# Nanobody variants against a bAvd-like protein

The target was a bAvd-like domain-containing protein from Planctomycetota.

Target sequence: MAKPTDPPVVLIKWYDFTKWLLDRVDGFPKNQRFIFGQRLTDHALDILELLVEAAYSRRKSDLLATANRKIEMLRWLLRLAQERNLLSGKQYEFSCRGVTECGRMVGGWWKQSSSKESVGDAPPQTSV

Starting nanobody, numbered sequentially along the chain: EVQLVESGGGLVQAGGSLRLSCVASGISLEGTYNAWYRQPPGNERDWVATILGKATRYADSVKGRFTVSRDNAKNTLYLQMNSLEPEDTATYYCWDLPSQIWGQGTLVTVSS

Backbone model:
């Protein structure tokens, strides 16, 4: 049985961002939800699942690299959503700050895990 | 006190069905990321299913046979398991992301 620990900060932040994004996609016009909205939500959920798995895996490097690549793609999709008027300018700016902050955390976690791959524990947890 | 308590496990014949329940106390499951995992005897814990909002996702091995759902009024997560196979034999755990809490597990044994 895994013991209770505080979740990594980036996991909670990405969880909160994902909830925000799901709420935005629910507001898209119906014809945009099935194609474009689904792409956004699938990326956000895929990233969340990768981060959850990385928290419990000894071999975190590949999981975090994949999460980082999906974060990069999500940035492009969010920009496209703003250009198609699916997100307001304020919503897009909020999304950029959230993705950038989480991207830095994932990148740092990945760098730490790559240099110590044989020590597979959860990343250092930090309070903000 | 935050707790997740699984129930509904037991012995069932192959091809049968079971519904697992996970009752939360001390936290609300509404709108959170919740998952079912299982640990077959002598093996690592495997992901089974996830629910967040309207989104549900399933491991390939259970897709089409298992359904995750949540009853917010009862603060309960469910796993409906149909067409059970001996390979589904495991201890099943529920998990809540914000609290990082696991349940104690409920054993499911599928006999051939």
């Amino acid at each position: 049985m895994a013991k209770p620990t505080d979740p990594p900060v980036v996991l909670i932040k990405w969880y909160d961002f994902t909830k925000w994004l799901l709420d935005r996609v629910d507001g898209f016009p119906k014809n945009q939800r099935f194609i474009f909205g689904q792409r956004l939500t699938d990326h956000a959920l895929d990233i969340l699942e990768l981060l959850v798995e990385a928290a419990y895996s000894r071999r975190k490097s590949d999981l975090l690299a994949t999460a980082n690549r999906k974060i990069e793609m999500l940035r492009w999709l969010l920009r496209l959503a703003q250009e198609r008027n699916l997100l307001s300018g304020k919503q897009y700016e909020f999304s950029c700050r959230g993705v950038t902050e989480c991207g830095r955390m994932v990148g740092g976690w990945w760098k730490q895990s790559s240099s110590k791959e044989s020590v597979g524990d959860a990343p250092p947890q930090t309070s903000v | 006190e935050v707790q997740l308590v699984e129930s509904g496990g037991g012995l069932v014949q192959a091809g049968g069905s079971l519904r697992l329940s996970c009752v939360a106390s001390g936290i609300s499951l509404e709108g959170t990321y919740n998952a079912w995992y299982r640990q077959p005897p002598g093996n690592e814990r495997d992901w089974v299913a996830t629910i967040l909002g309207k989104a549900t996702r399933y491991a390939d091995s259970v897709k089409g046979r298992f359904t995750v759902s949540r009853d917010n009024a009862k603060n309960t997560l469910y796993l409906q398991m149909n067409s059970l196979e001996p390979e589904d034999t495991a201890t099943y755990y529920c998990w809540d992301l914000p609290s990082q809490i696991w349940g104690q597990g409920t054993l499911v044994t599928v006999s051939s």

All structures and binding effects here were computed rather than measured, and they may be mistaken.

## 1. T32F

The starting nanobody served as the first template. Its T32, in CDR1, only grazed Y15 on a target helix and was swapped for phenylalanine. The variant ranked worse, and it could not be placed on the target with confidence. A rigid aromatic ring may have needed more room than the small threonine had occupied.

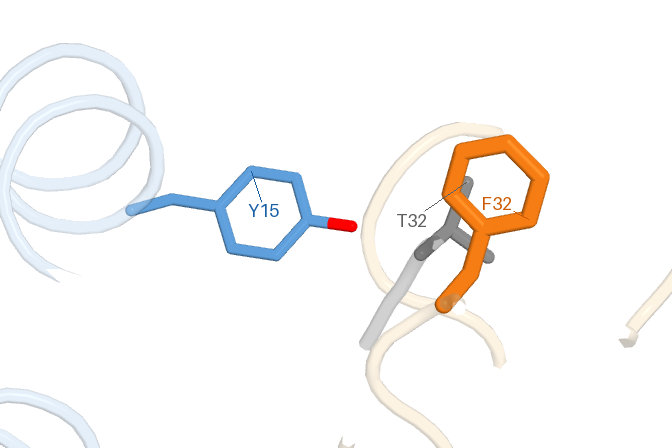
The T32F swap beside target Y15, with the old side chain in gray, the new one in orange and target residues in blue. Throughout, dashed lines are the polar contacts of just the one model drawn; the description keeps to bonds found in a majority of the models.

## 2. T32Y

The same threonine, with its faint contact to target Y15, became tyrosine. A large loss was predicted, and no reliable binding arrangement emerged. Both aromatic replacements had fared poorly, which suggested that bulk was the difficulty and that a hydroxyl on the ring offered no remedy.

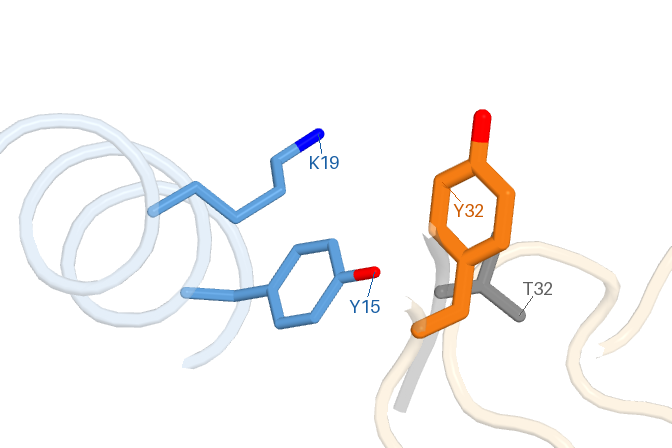
The T32Y swap with target Y15 and K19.

## 3. P98S

P98, in the binder's CDR3, rested against target Y15 and was changed to serine. This was predicted to impair binding, and the position of the nanobody became uncertain. Proline offers a nonpolar ring to an aromatic neighbor and also restricts the backbone, so serine may have cost both contact surface and loop rigidity.

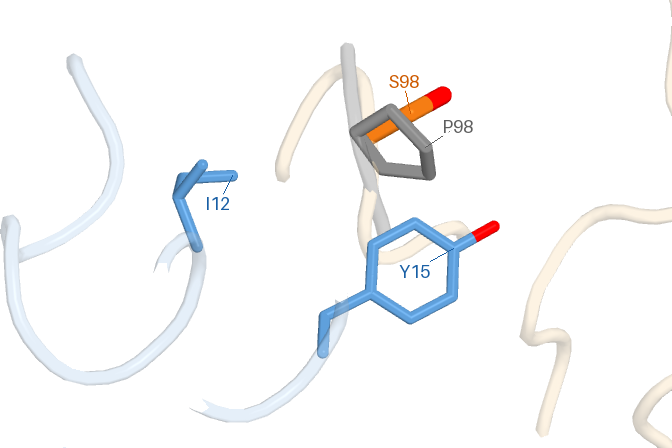
The P98S swap with target I12 and Y15.

## 4. W95V

Binder W95, in CDR3, lay against target V52 and Y56 and formed a hydrogen bond to Y56. With valine in its place, predicted affinity decreased sharply. The modelled complex was too uncertain to read, but valine is much shorter than tryptophan and has no side-chain hydrogen-bond donor. Being hydrophobic was apparently not enough without the reach of the indole ring.

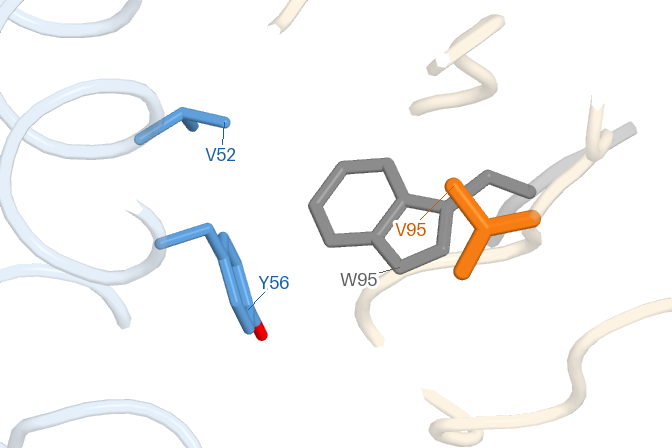
The W95V swap with target V52 and Y56.

## 5. L97Y

L97, also in CDR3, sat among target L11, Y15 and L48, a largely hydrophobic patch on the helices. The swap to tyrosine ranked worse than the template and gave no dependable placement. A flat, longer ring probably fitted this space less well than the branched side chain of leucine.

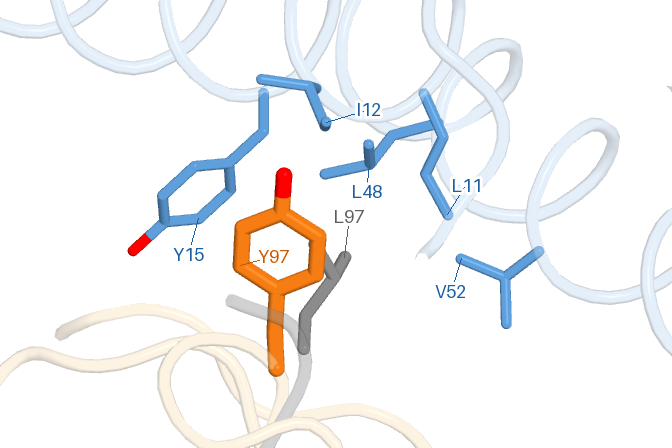
The L97Y swap with target L11, I12, Y15, L48 and V52.

## 6. L97S

Serine was next to replace binder L97 against target L11, Y15 and L48. It was predicted to be highly damaging, again without a trustworthy complex. A small polar side chain would probably leave the patch unfilled. Taken with the tyrosine result, this suggested that the site was sensitive to both size and shape.

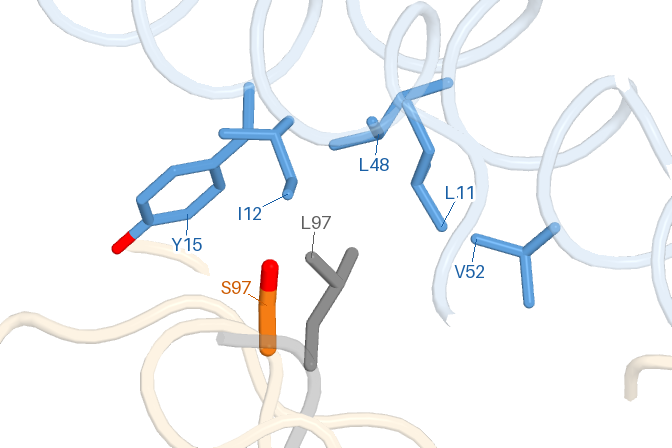
The L97S swap with target L11, I12, Y15, L48 and V52.

## 7. L52Y

In CDR2, binder L52 made a nonpolar contact with L22 on a target helix. Changing it to tyrosine brought a predicted loss. The docking was uncertain, so the cause could only be inferred: a larger ring with a polar tip may have been a poor substitute for leucine meeting leucine.

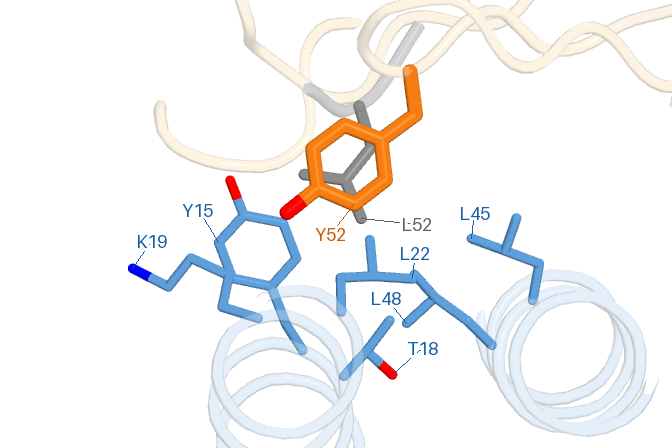
The L52Y swap with target Y15, T18, K19, L22, L45 and L48.

## 8. P98D

The binder's P98, which leaned on target Y15, was swapped for aspartate. The variant ranked far worse and had no convincing position on the target. Like serine, aspartate gave up the proline ring. It also would have brought a negative charge to a mostly nonpolar surface, which may explain the larger penalty.

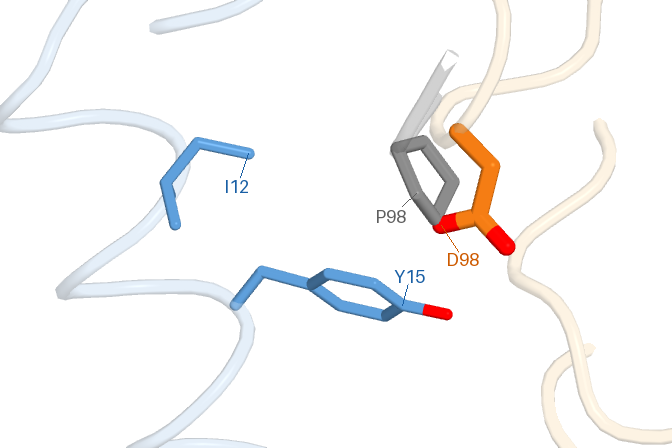
The P98D swap with target I12 and Y15.

## 9. G53R

G53, in the binder's CDR2, had no consistent contact with the target and was replaced by arginine. Predicted affinity increased. R53 lay along target K19 and L22 and formed a salt bridge with target D23. Arginine seemed well suited to this stretch of helix, because its hydrocarbon stem could cover nonpolar surface while its charged tip reached the acid. The G53R variant became the template.

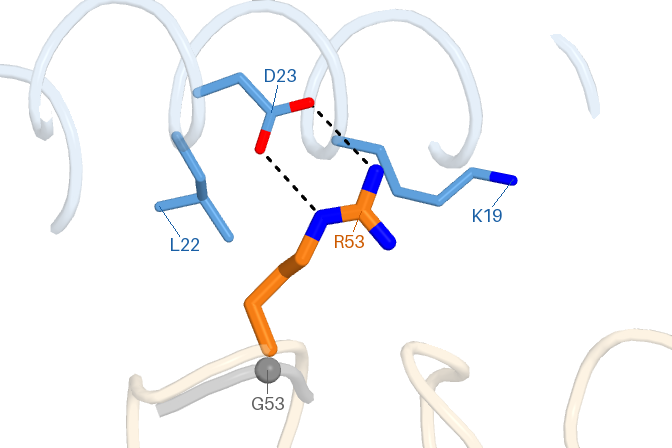
The G53R swap with target K19, L22 and D23.

## 10. P98S

On the template carrying R53, binder P98 still met target Y15, and serine was tried there again. The variant ranked worse. This time the complex could be read, and S98 made no lasting contact with the target. Binder R57 gained a hydrogen bond to the backbone of target D42, and binder Q100 gained one to target Y56, but these apparently did not make up for losing the proline.

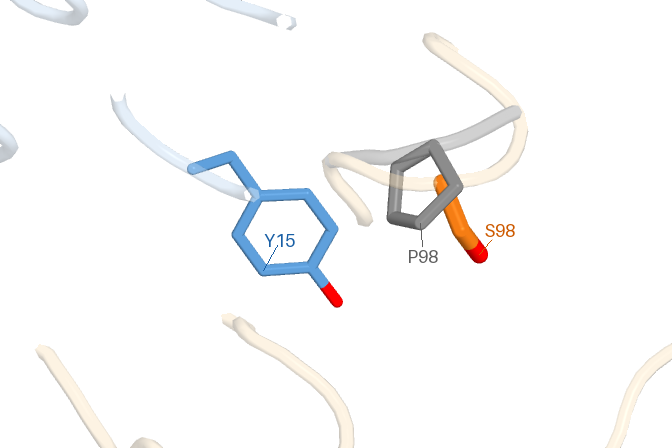
The P98S swap on the G53R template, with target Y15.

## 11. L52Q

In the current template, binder L52 touched target K19, L22 and L45. Its swap to glutamine was predicted to impair binding severely, and no credible arrangement was found. Glutamine is close to leucine in size, but its amide is costly to bury without hydrogen-bond partners. With tyrosine also disfavored, the position appeared to prefer an aliphatic side chain.

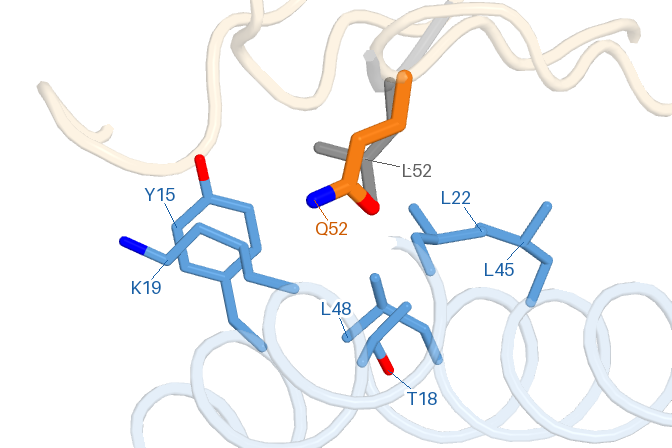
The L52Q swap with target Y15, T18, K19, L22, L45 and L48.

## 12. Y33D

Binder Y33, in CDR1, lay against target Y15 and L48 and was changed to aspartate. The result was a large predicted loss, with the binding mode left unresolved. Removing the ring probably uncovered the hydrophobic patch, and the new negative charge may also have been unwelcome near target E49.

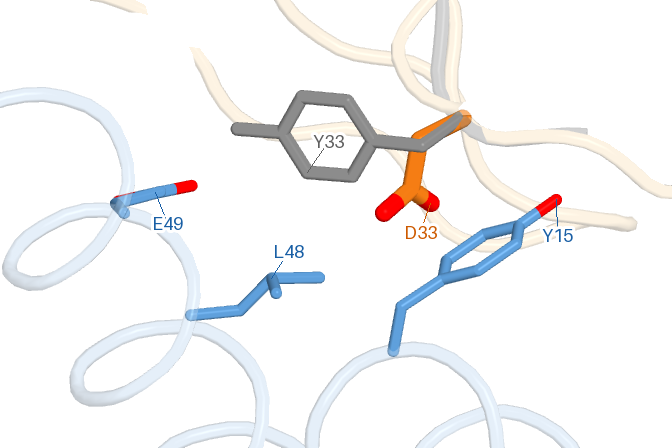
The Y33D variant laid onto the template's pose, with target Y15, L48 and E49.

## 13. Y33N

Asparagine, the neutral counterpart of aspartate, then replaced the same tyrosine facing target Y15 and L48. It too ranked far worse and could not be docked reliably. Charge alone therefore could not account for the aspartate result. The more likely shared cause was the loss of a broad aromatic surface.

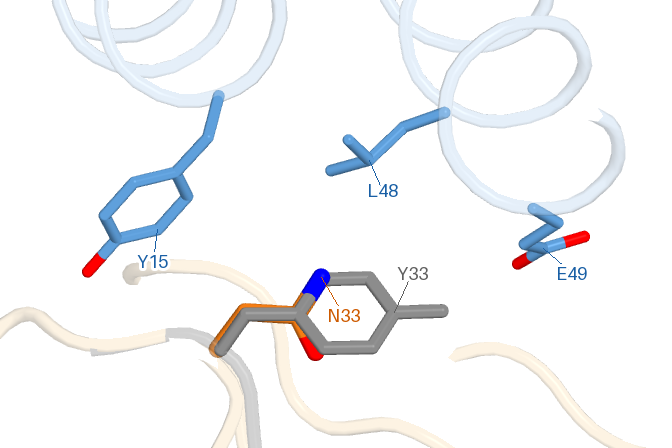
The Y33N variant laid onto the template's pose, with target Y15, L48 and E49.

## 14. T50I

T50, in the binder's CDR2, only brushed target E49 and was swapped for isoleucine. Predicted affinity decreased. I50 made fuller contact with E49, but a nonpolar group beside a carboxylate can displace water without supplying a polar partner. That may be why closer contact did not help.

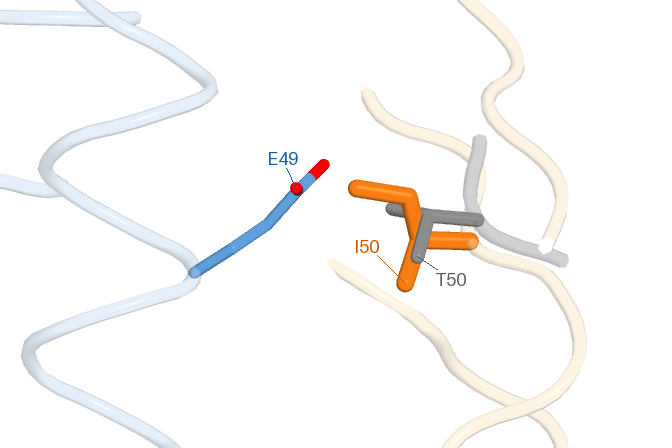
The T50I swap with target E49.

## 15. A55L

Binder A55, in CDR2, was in marginal contact with target L45 and was changed to leucine. The swap was predicted to be highly advantageous. L55 settled against target L22, and framework W47 of the binder gained a contact with target E49. The longer side chain probably extended the hydrophobic cluster that binder L52 and R53 formed around L22, though the new W47 contact may also have contributed. The template became G53R+A55L.

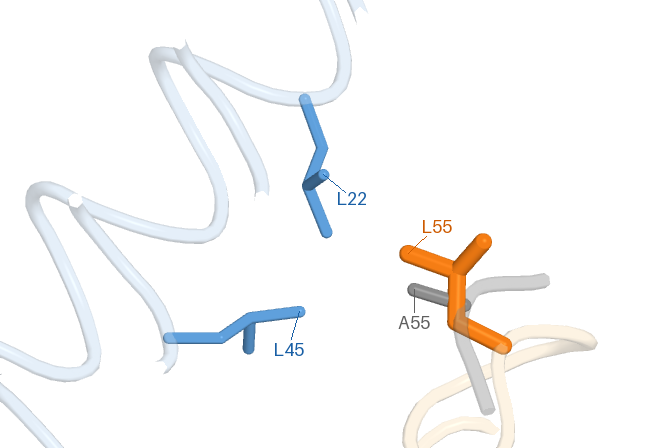
The A55L swap with target L22 and L45.

## 16. P98S

Serine was substituted for binder P98 on the G53R+A55L template, where the proline still rested on target Y15. A loss was predicted. S98 kept only a glancing contact with Y15, while binder R57 gained close contact with target E49. The same result on each template suggested that the gains in CDR2 had not relieved the need for proline in CDR3.

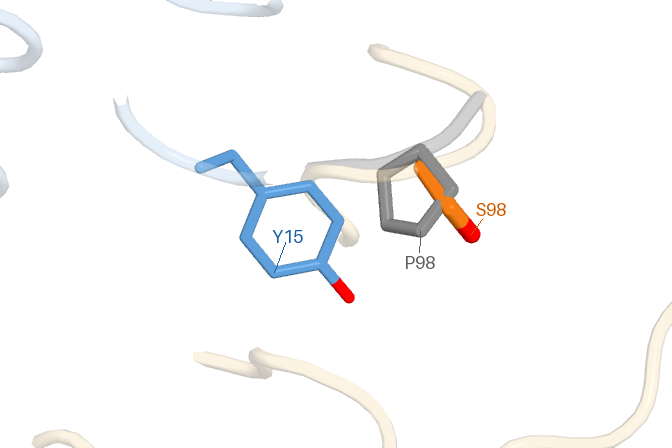
The P98S swap on the G53R+A55L template, with target Y15.

## 17. L97F

Binder L97, which touched target Y15 and L48 in this template, was swapped for phenylalanine. The variant ranked far worse. F97 reached target P7, L11 and I12 and kept Y15, but no longer met L48. Elsewhere, target E49 lost its contact with binder W47 and gained one with binder R57, and binder Q100 formed a hydrogen bond to target Y56.

The ring may have been unable to occupy leucine's place beside L48, shifting the interface as a result. Tyrosine and serine had also brought predicted losses here, so fit seemed to matter more than the extent of contact.

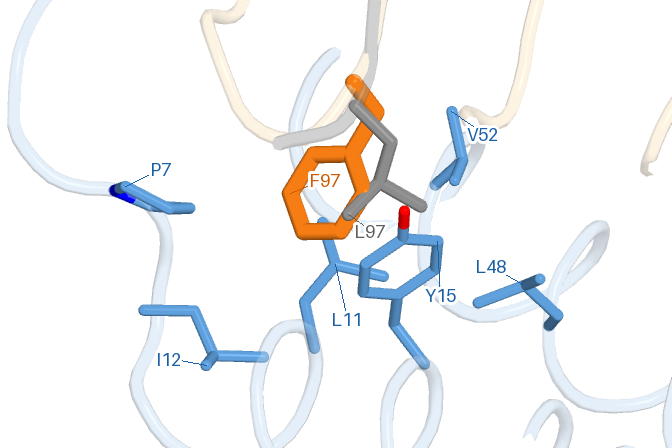
The L97F swap with target P7, L11, I12, Y15, L48 and V52.

## The final design and the target's preferences

The best design overall was G53R+A55L. It ranked far better than the starting nanobody, and its interface was predicted with confidence.

Final sequence: EVQLVESGGGLVQAGGSLRLSCVASGISLEGTYNAWYRQPPGNERDWVATILRKLTRYADSVKGRFTVSRDNAKNTLYLQMNSLEPEDTATYYCWDLPSQIWGQGTLVTVSS

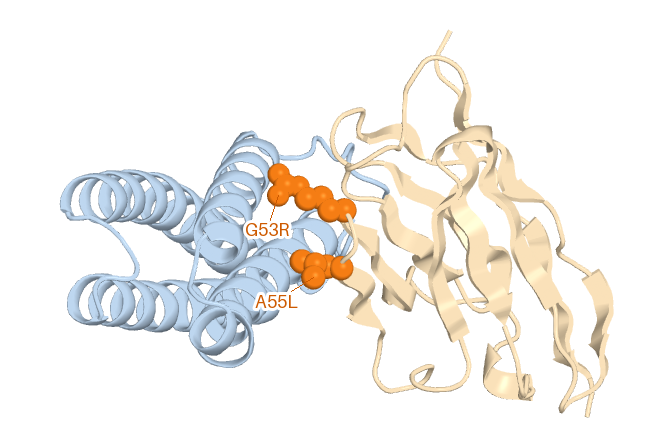
The whole final complex, with the target in pale blue, the binder in pale orange and the side chains that differ from the start as orange spheres.

The predictions favored close nonpolar coverage of the target's helices. Target Y15 and L48 were best served by an aromatic Y33 and a leucine at binder position 97, with the ring of binder P98 also against Y15. Target V52 and Y56 favored the large side chain of binder W95. Binder W102 against target Y56, Q100 against target P7 and W47 against target E49 completed that part of the interface, although those binder positions were never varied.

Both predicted gains came from lengthening small CDR2 residues near target L22. That site favored leucines at binder positions 52 and 55, together with an arginine at 53 that could also pair with target D23. Binder R57, likewise never varied, followed a similar pattern, lying against target L45 and forming salt bridges with target D46 and E49.

The predictions argued against small polar or acidic residues at binder positions 33 and 98, serine at 97, glutamine at 52 and shrinking W95 to valine. They also disfavored aromatic rings at binder positions 32, 52 and 97, and isoleucine at 50 beside target E49. Added bulk was favored where it reached nonpolar surface or an opposite charge while leaving the existing hydrophobic contacts in place.